The target was cytokinin riboside 5'-monophosphate phosphoribohydrolase from Alphaproteobacteria.

Target sequence: MANFCVFGGAAKGTSDQFVADAETIGRMLAARGHKLTYGGGRTGLMGAVSGGALDAGGHVHGIIPHFLESLEVGNHKVQELEVVENMHERKAKMYGQADGFIVLPGGLGTMDEWMEVMTWNQLGLLNAPVFVLNTDGYWQALLDMLEHANKTGFIHSKGVFELYIGATPDQLIDLIDGQKRATG

Starting nanobody, numbered sequentially along the chain: QVQLVESGGGLVQAGGSLRLSCAASGFTDSIVGYAWYRQAPGKEREWVAAILRLGDRARYADSVKGRFTISRDNAKNTVYLQMNSLKPEDTAVYYCNVVVYLAPLLYEQYWGQGTQVTVSA

A model of the two together, with the target as the first chain:
Amino acid sequence: MANFCVFGGAAKGTSDQFVADAETIGRMLAARGHKLTYGGGRTGLMGAVSGGALDAGGHVHGIIPHFLESLEVGNHKVQELEVVENMHERKAKMYGQADGFIVLPGGLGTMDEWMEVMTWNQLGLLNAPVFVLNTDGYWQALLDMLEHANKTGFIHSKGVFELYIGATPDQLIDLIDGQKRATG
Amino acid sequence: QVQLVESGGGLVQAGGSLRLSCAASGFTDSIVGYAWYRQAPGKEREWVAAILRLGDRARYADSVKGRFTISRDNAKNTVYLQMNSLKPEDTAVYYCNVVVYLAPLLYEQYWGQGTQVTVSA
Repeated sequence: MANFCVFGGAAKGTSDQFVADAETIGRMLAARGHKLTYGGGRTGLMGAVSGGALDAGGHVHGIIPHFLESLEVGNHKVQELEVVENMHERKAKMYGQADGFIVLPGGLGTMDEWMEVMTWNQLGLLNAPVFVLNTDGYWQALLDMLEHANKTGFIHSKGVFELYIGATPDQLIDLIDGQKRATG
Repeated sequence: QVQLVESGGGLVQAGGSLRLSCAASGFTDSIVGYAWYRQAPGKEREWVAAILRLGDRARYADSVKGRFTISRDNAKNTVYLQMNSLKPEDTAVYYCNVVVYLAPLLYEQYWGQGTQVTVSA
């Protein structure tokens, strides 16, 4: 059993494939006995991935700051919805217990979380793999920019790091399974 | 800025134990986490272990899992490395590393001067 921290959009995106892929990732993690940790929301791709895991009998841990709980954004169907005082505490708990990170399609909040965990990996705080679900090439422009930043000398080679990209849930889960054998 | 004082290194026989300490002083309220690195002669510096200031999970390199334990005392701004079942391969200079948050996505790393650990056969 490994714990995966999942980032994803509060919106569903423009294609049904975004929701379908997120649900499938949640289901596949649960089928492998993995725990899912995420920001606690019930909408968009966060709702889809947590729902997929719950439907498959998986363990889901949501971590939501106090100021968002009373706005009914929290997913109360999860086994554990942890309320924390602020965003700093939320990040520390989400990142600090993860064996790996999964990045679903999403907006600026997802990008913020993705870049932060990559930065923490570069700084030696996490040393954990990052798995990117690139449904319909959604992330390709950003992945190209990261490659460019590395080649141009603004990202150190150790910071580019354990980044694994799958175009489909099947590809991503194969990468996750491969890492478990290597780290296990 | 942050200043680091490392201690606890030395010479020990294989199978022995040492406890390293690293006390941070100065601008410590923005500390995000701590790490230990080591560097053997002629080799690149190697990440050994890490722990967040506000997190329960310690993380270890495979080569030290089960033998080393990282911990911290937030009241003293001090990180420790308990090293048990030491092997000659653990011989290195051990460096304390502290990560400080300055601004969104802007962090600074501070390094100790290093403490020698020598494990004799």

Every structure and binding outcome here was predicted by computer, and none was measured in an assay.

## Design 1: Positions 52 and 54

We begin in the nanobody's CDR2, with Leu52 to Phe and Leu54 to Ile. Leu52 had rested against the target's Trp120 and Leu125, and Leu54 against its Ala92.

Predicted binding was much weaker, with no reliable placement of the nanobody. Both mutations kept hydrophobic character, so shape was the likely problem, whether the larger ring or the branch near the backbone. The starting sequence remained the parent sequence, the running best on which each design was built.

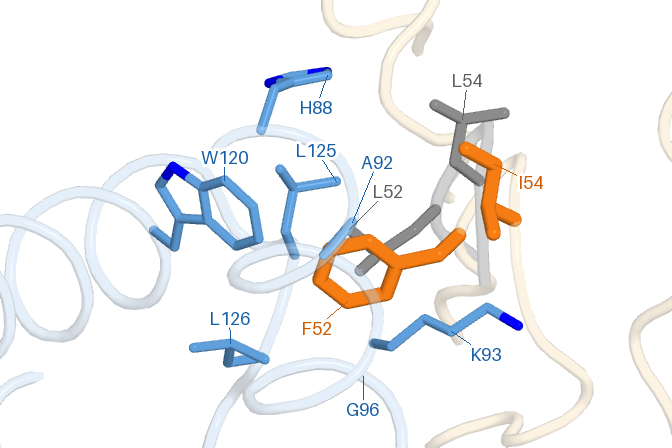
Leu52 to Phe and Leu54 to Ile, with old side chains in gray, new ones in orange, and target residues including Ala92, Trp120 and Leu125 in blue. Only one of the repeated predictions is pictured each time, with dashes for its possible hydrogen bonds; the text goes by what most predictions agree on, which may be fewer bonds.

## Design 2: Position 109

Next came Gln109 to Phe in CDR3. The glutamine had touched the target's Leu123 and hydrogen-bonded to its backbone.

This mutation was computed to be strongly unfavorable and was dropped. No dependable complex emerged. Phenylalanine cannot make that hydrogen bond, and its rigid ring may not have fitted.

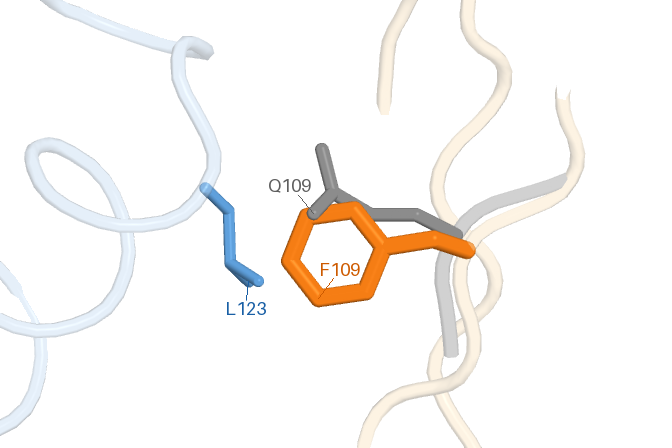
Gln109 to Phe beside the target's Leu123.

## Design 3: Positions 32 and 109

This design paired Val32 to Ile in CDR1 with Gln109 to Met. Val32 had lain against the target's Trp120 and Leu125, while Gln109 had its bond to Leu123.

The pair was predicted to be harmless but no improvement, so the parent sequence stood. Ile32 kept both contacts, and Met109 touched Leu123 without the hydrogen bond. That bond therefore seemed dispensable, making bulk or rigidity the likelier trouble with phenylalanine.

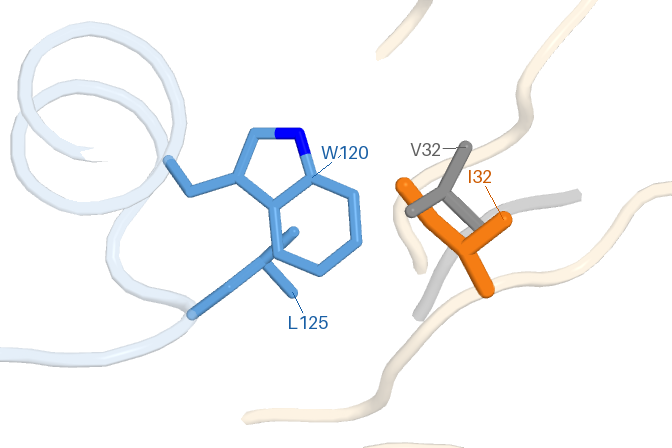
Val32 to Ile with the target's Trp120 and Leu125.

## Design 4: Positions 99 and 107

In CDR3, the mutations were Val99 to Gly and Tyr107 to Arg. Val99 had contacted the target's Leu123 and Leu125. Tyr107 had leaned on Thr119 and Leu123 and hydrogen-bonded to Trp120.

By the model, this nanobody was far less likely to bind, and it was discarded. Its position on the target was uncertain. Removing a hydrophobic side chain and bringing a charge to the same nonpolar patch could each have contributed.

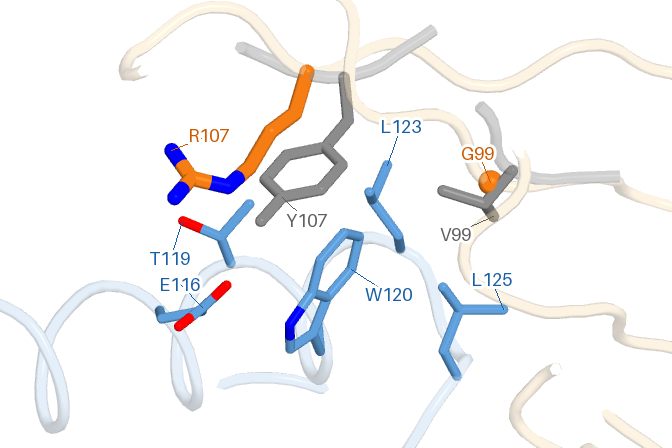
Val99 to Gly and Tyr107 to Arg near the target's Thr119, Trp120, Leu123 and Leu125.

## Design 5: Position 97

The nanobody's Asn97, at the base of CDR3, only grazed the target's Leu123. Here the mutation was Asn97 to Trp.

It was expected to hurt badly and was not kept. Without a trustworthy complex, we can only infer that the large indole crowded the interface or disturbed the base of the loop.

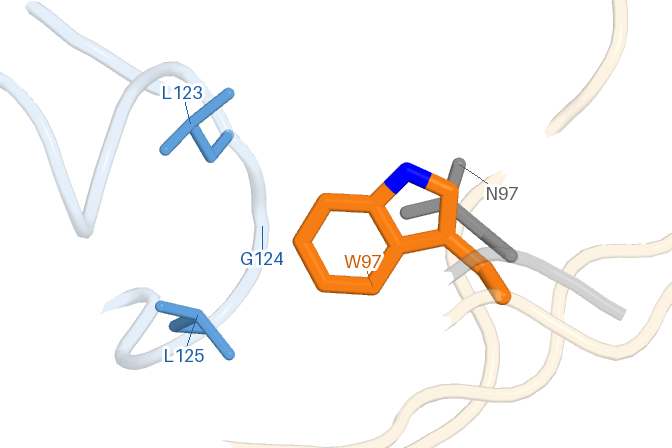
Asn97 to Trp near the target's Leu123, Gly124 and Leu125.

## Design 6: Positions 52 and 97

Leu52 to Glu was combined with Asn97 to Lys. The leucine had covered the target's Trp120 and Leu125, and the asparagine had brushed Leu123.

Predicted binding was weaker, leaving the parent sequence in place. Lys97 gained a hydrogen bond to the Leu123 backbone, but Gln109 lost its own. Glu52 still reached Trp120, while both it and Val32 lost Leu125. A carboxylate probably suited this hydrophobic patch poorly, although the lysine may have shared the blame.

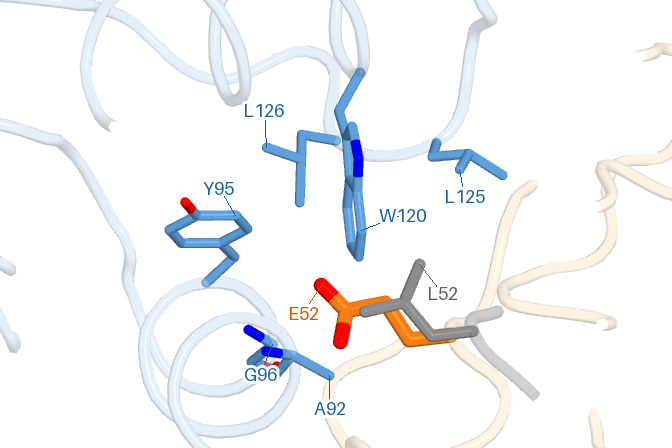
Leu52 to Glu with target residues including Trp120 and Leu125.

## Design 7: Positions 105 and 107

Back in CDR3, we had Leu105 to Ile and Tyr107 to Leu. Leu105 had touched the target's Glu116, and Tyr107 had engaged Thr119, Trp120 and Leu123.

The computed outcome was about even, and neither mutation was adopted. Ile105 made no lasting contact, and Leu107 kept only Leu123. Hydrophobic cover of Leu123 may have been the main job at position 107.

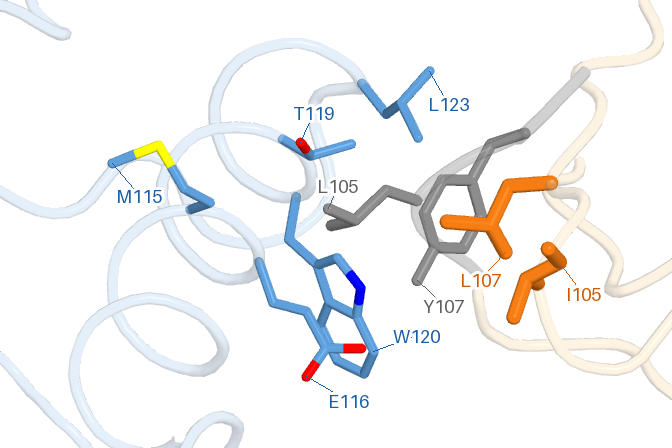
Leu105 to Ile and Tyr107 to Leu near the target's Glu116, Thr119, Trp120 and Leu123.

## Design 8: Positions 57 and 101

This design joined Arg57 to Lys in CDR2 with Tyr101 to Glu in CDR3. Arg57 had formed a salt bridge with the target's Asp99 and hydrogen bonds to the backbone of Gln97 and Ala98. Tyr101 had had no stable contact.

The pair was computed to be favorable, and both entered the parent sequence. Lys57 lost the hydrogen bonds but kept the salt bridge and lay along those three residues. Glu101 formed a salt bridge with the target's Lys91, despite sitting near the like-charged Glu116. That added charge pair was a plausible source of the gain, though neither mutation was tested alone.

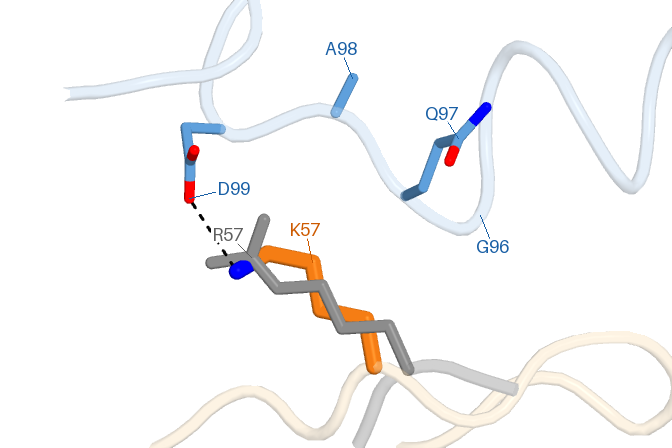
Arg57 to Lys beside the target's Gln97, Ala98 and Asp99.

## Design 9: Positions 57 and 59

Lys57 to Arg came with Arg59 to Tyr, both in CDR2. Lys57 had paired with the target's Asp99. Arg59 had touched Leu126 and hydrogen-bonded to the backbone of Tyr95, Gly96, Ala98 and Leu126.

The model made this design less likely to bind, so it was set aside. Arg57 kept the salt bridge. Tyr59 touched Leu126 and Asn127 but bonded only to Tyr95 and Ala98, and the nanobody's Val99 lost Leu123. Arginine's several donors can serve the exposed carbonyls where a helix ends, and one hydroxyl was probably a poor substitute.

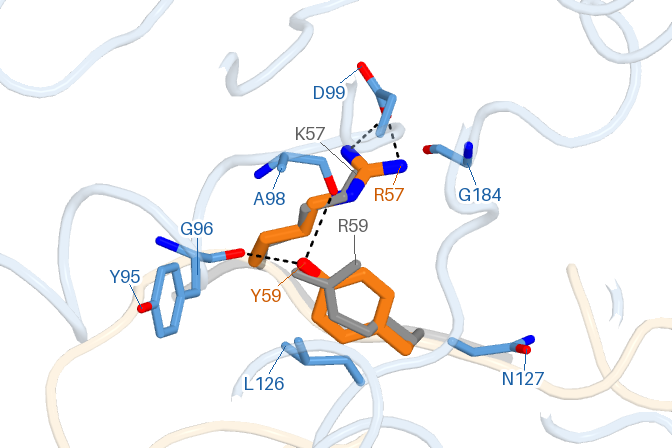
Lys57 to Arg and Arg59 to Tyr with target residues including Tyr95, Ala98, Asp99 and Leu126.

## Design 10: Position 55

The sole mutation was Gly55 to Ala in CDR2, where the glycine had made no consistent contact.

It was predicted to be helpful and joined the parent sequence. The new methyl group settled against the target's Gly96. Glycine leaves an open spot on a helix surface, which alanine probably filled, perhaps also steadying CDR2.

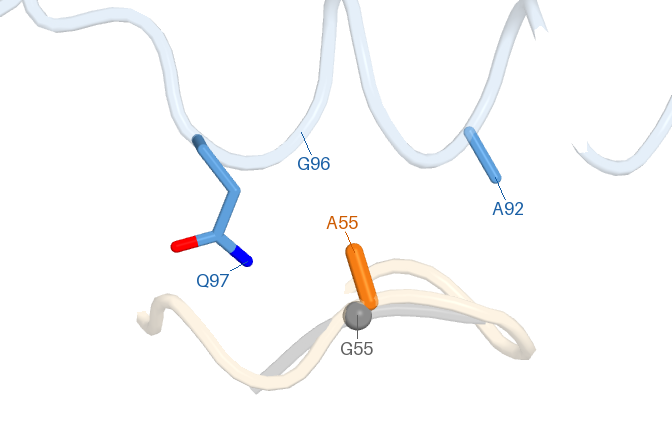
Gly55 to Ala near the target's Ala92, Gly96 and Gln97.

## Design 11: Positions 54 and 105

Here we had Leu54 to Met and Leu105 to Gly. Leu54 had sat against the target's Ala92, while Leu105 by now only skimmed Asp112 and Glu116.

Predicted binding was essentially unchanged, as was the parent sequence. Met54 made just a glancing contact with Ala92, and Gly105 no persistent one. Neither leucine appeared essential.

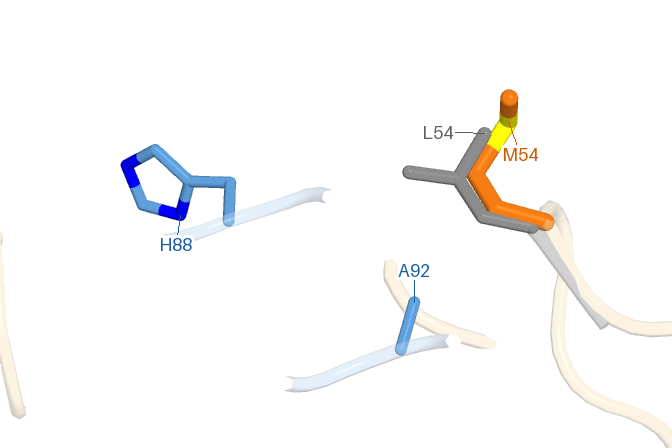
Leu54 to Met with the target's His88 and Ala92.

## Design 12: Positions 104 and 105

In CDR3, Pro104 to Ser accompanied Leu105 to Gly. The proline had had no regular contact, and the leucine only faint ones with the target's Asp112 and Glu116.

Together they were expected to help, and both were carried forward. Neither new residue held a contact with the target, so contacts did not explain the gain. A more flexible loop may have settled more comfortably. Gly105 had brought no gain alongside Met54, which hinted at the serine or the combination.

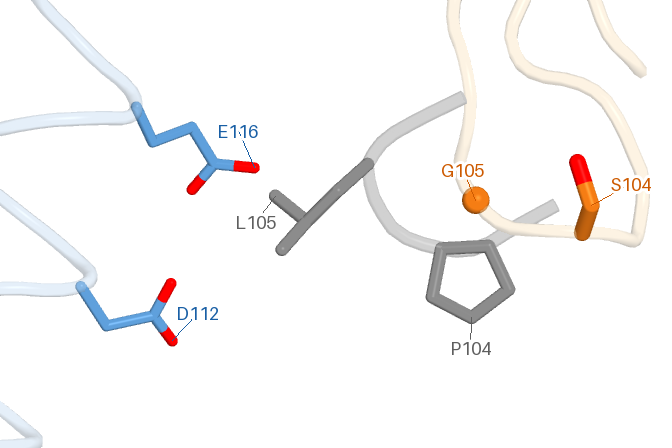
Pro104 to Ser and Leu105 to Gly near the target's Asp112 and Glu116.

## Design 13: Positions 54 and 59

Leu54 to Val was paired with Arg59 to Tyr. Leu54 had contacted the target's Ala92, and Arg59 had made its four backbone connections.

The result was computed to be unfavorable and was not retained. Val54 scarcely reached Ala92, and Tyr59 again bonded only to Tyr95 and Ala98. The nanobody's Leu52 gained Leu126, but Val99 lost Leu123. The repeated pattern pointed toward position 59, though the shorter valine may have contributed.

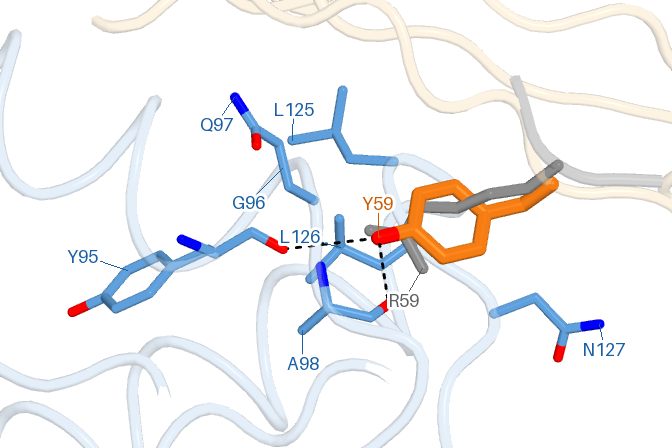
Arg59 to Tyr with target residues including Tyr95, Gly96, Ala98 and Leu126.

## Design 14: Positions 54 and 59

These positions next received Leu54 to Met and Arg59 to Gln, replacing the contact with the target's Ala92 and the arginine's backbone network.

Binding was predicted to be weaker, and the parent sequence held. Met54 shifted to the target's His88 and Glu89. Gln59 touched Leu126 and Asn127 but bonded only to the Asn127 backbone, while Lys57 no longer lay against Ala98 and Asp99. Because Met54 had been tolerated in design 11, the shorter, uncharged glutamine was the likelier cause.

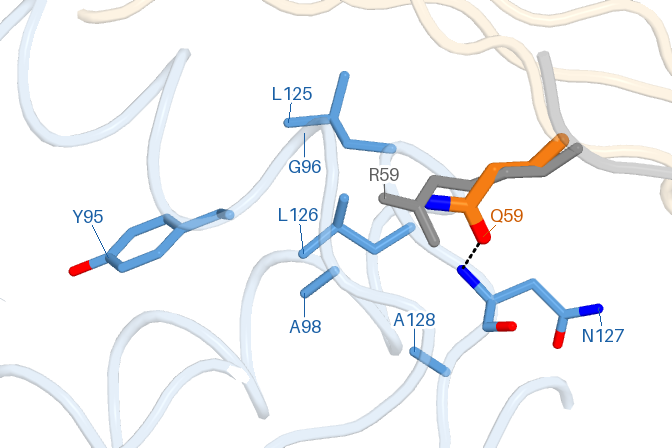
Arg59 to Gln with target residues including Tyr95, Ala98, Leu126 and Asn127.

## Design 15: Positions 55 and 57

Now consider Ala55 to Val with Lys57 to Arg. Ala55 had touched the target's Gly96, and Lys57 had run along Gln97, Ala98 and Asp99.

The mutations were expected neither to help nor to hurt, and were left behind. Val55 reached Ala92 as well as Gly96. Arg57 kept the Asp99 salt bridge and bonded to the Gln97 backbone. Either positive residue seemed adequate, which also pointed to Tyr59 as the problem in design 9.

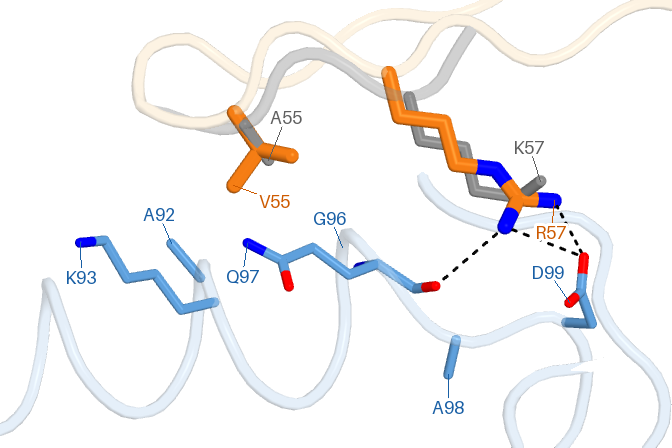
Ala55 to Val and Lys57 to Arg near the target's Ala92, Gly96, Gln97 and Asp99.

## Design 16: Positions 59 and 107

Arg59 to Tyr was combined with Tyr107 to Pro. Arg59 had held its backbone network. Tyr107 had contacted the target's Thr119, Trp120 and Leu123, with hydrogen bonds to Glu116 and Trp120.

This pair was predicted to be harmful and was rejected. Tyr59 showed the same reduced bonding, and Pro107 kept only Leu123. Elsewhere in the nanobody, Tyr37 bonded to the Leu123 backbone and Leu52 reached Leu126, but Val99 lost Leu123 and Glu101 sat near the target's like-charged Glu116. Losing the arginine probably mattered again, and proline may have added to the cost.

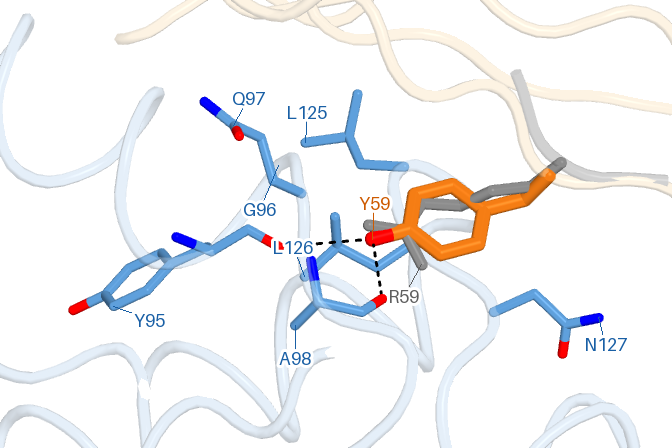
Arg59 to Tyr with target residues including Tyr95, Ala98, Leu126 and Asn127.

## What the predictions favored

The best sequence was design 12, carrying Gly55 to Ala, Arg57 to Lys, Tyr101 to Glu, Pro104 to Ser and Leu105 to Gly. Its predicted binding was much stronger than the start's, with a confidently modelled interface.

Final sequence: QVQLVESGGGLVQAGGSLRLSCAASGFTDSIVGYAWYRQAPGKEREWVAAILRLADKARYADSVKGRFTISRDNAKNTVYLQMNSLKPEDTAVYYCNVVVELASGLYEQYWGQGTQVTVSA

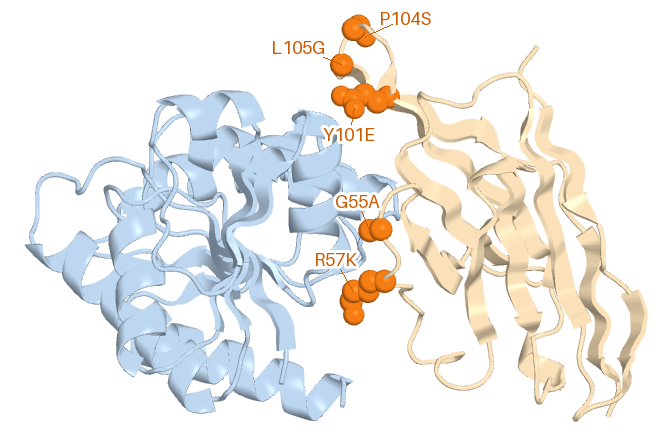
The final complex, with the target in pale blue, the nanobody in pale orange, and side chains that differ from the start as orange spheres.

The predictions favored hydrophobic cover for the target's Trp120, Leu123 and Leu125, supplied by the nanobody's Val32, Ala50, Leu52, Val99 and Tyr107. Framework Trp47 and CDR3's Gln109 added backbone hydrogen bonds to Gly124 and Leu123. Isoleucine at 32, leucine at 107 and methionine at 109 appeared tolerable.

Around that patch, the model preferred arginine at 59 for the target's backbone at Tyr95, Gly96, Ala98 and Leu126. It also favored a positive residue at 57 facing Asp99 and a small hydrophobic one at 55 over Gly96. Glutamate at 101 facing Lys91, and serine and glycine at 104 and 105, each arrived in a favorable pair of mutations.

The predictions argued against large aromatic rings at 97 and 109, and against replacing Arg59, since every design that did so fared worse. Phenylalanine or glutamate at 52, isoleucine at 54, glycine at 99 and arginine or proline at 107 also deserved caution, though each was tested only alongside another mutation.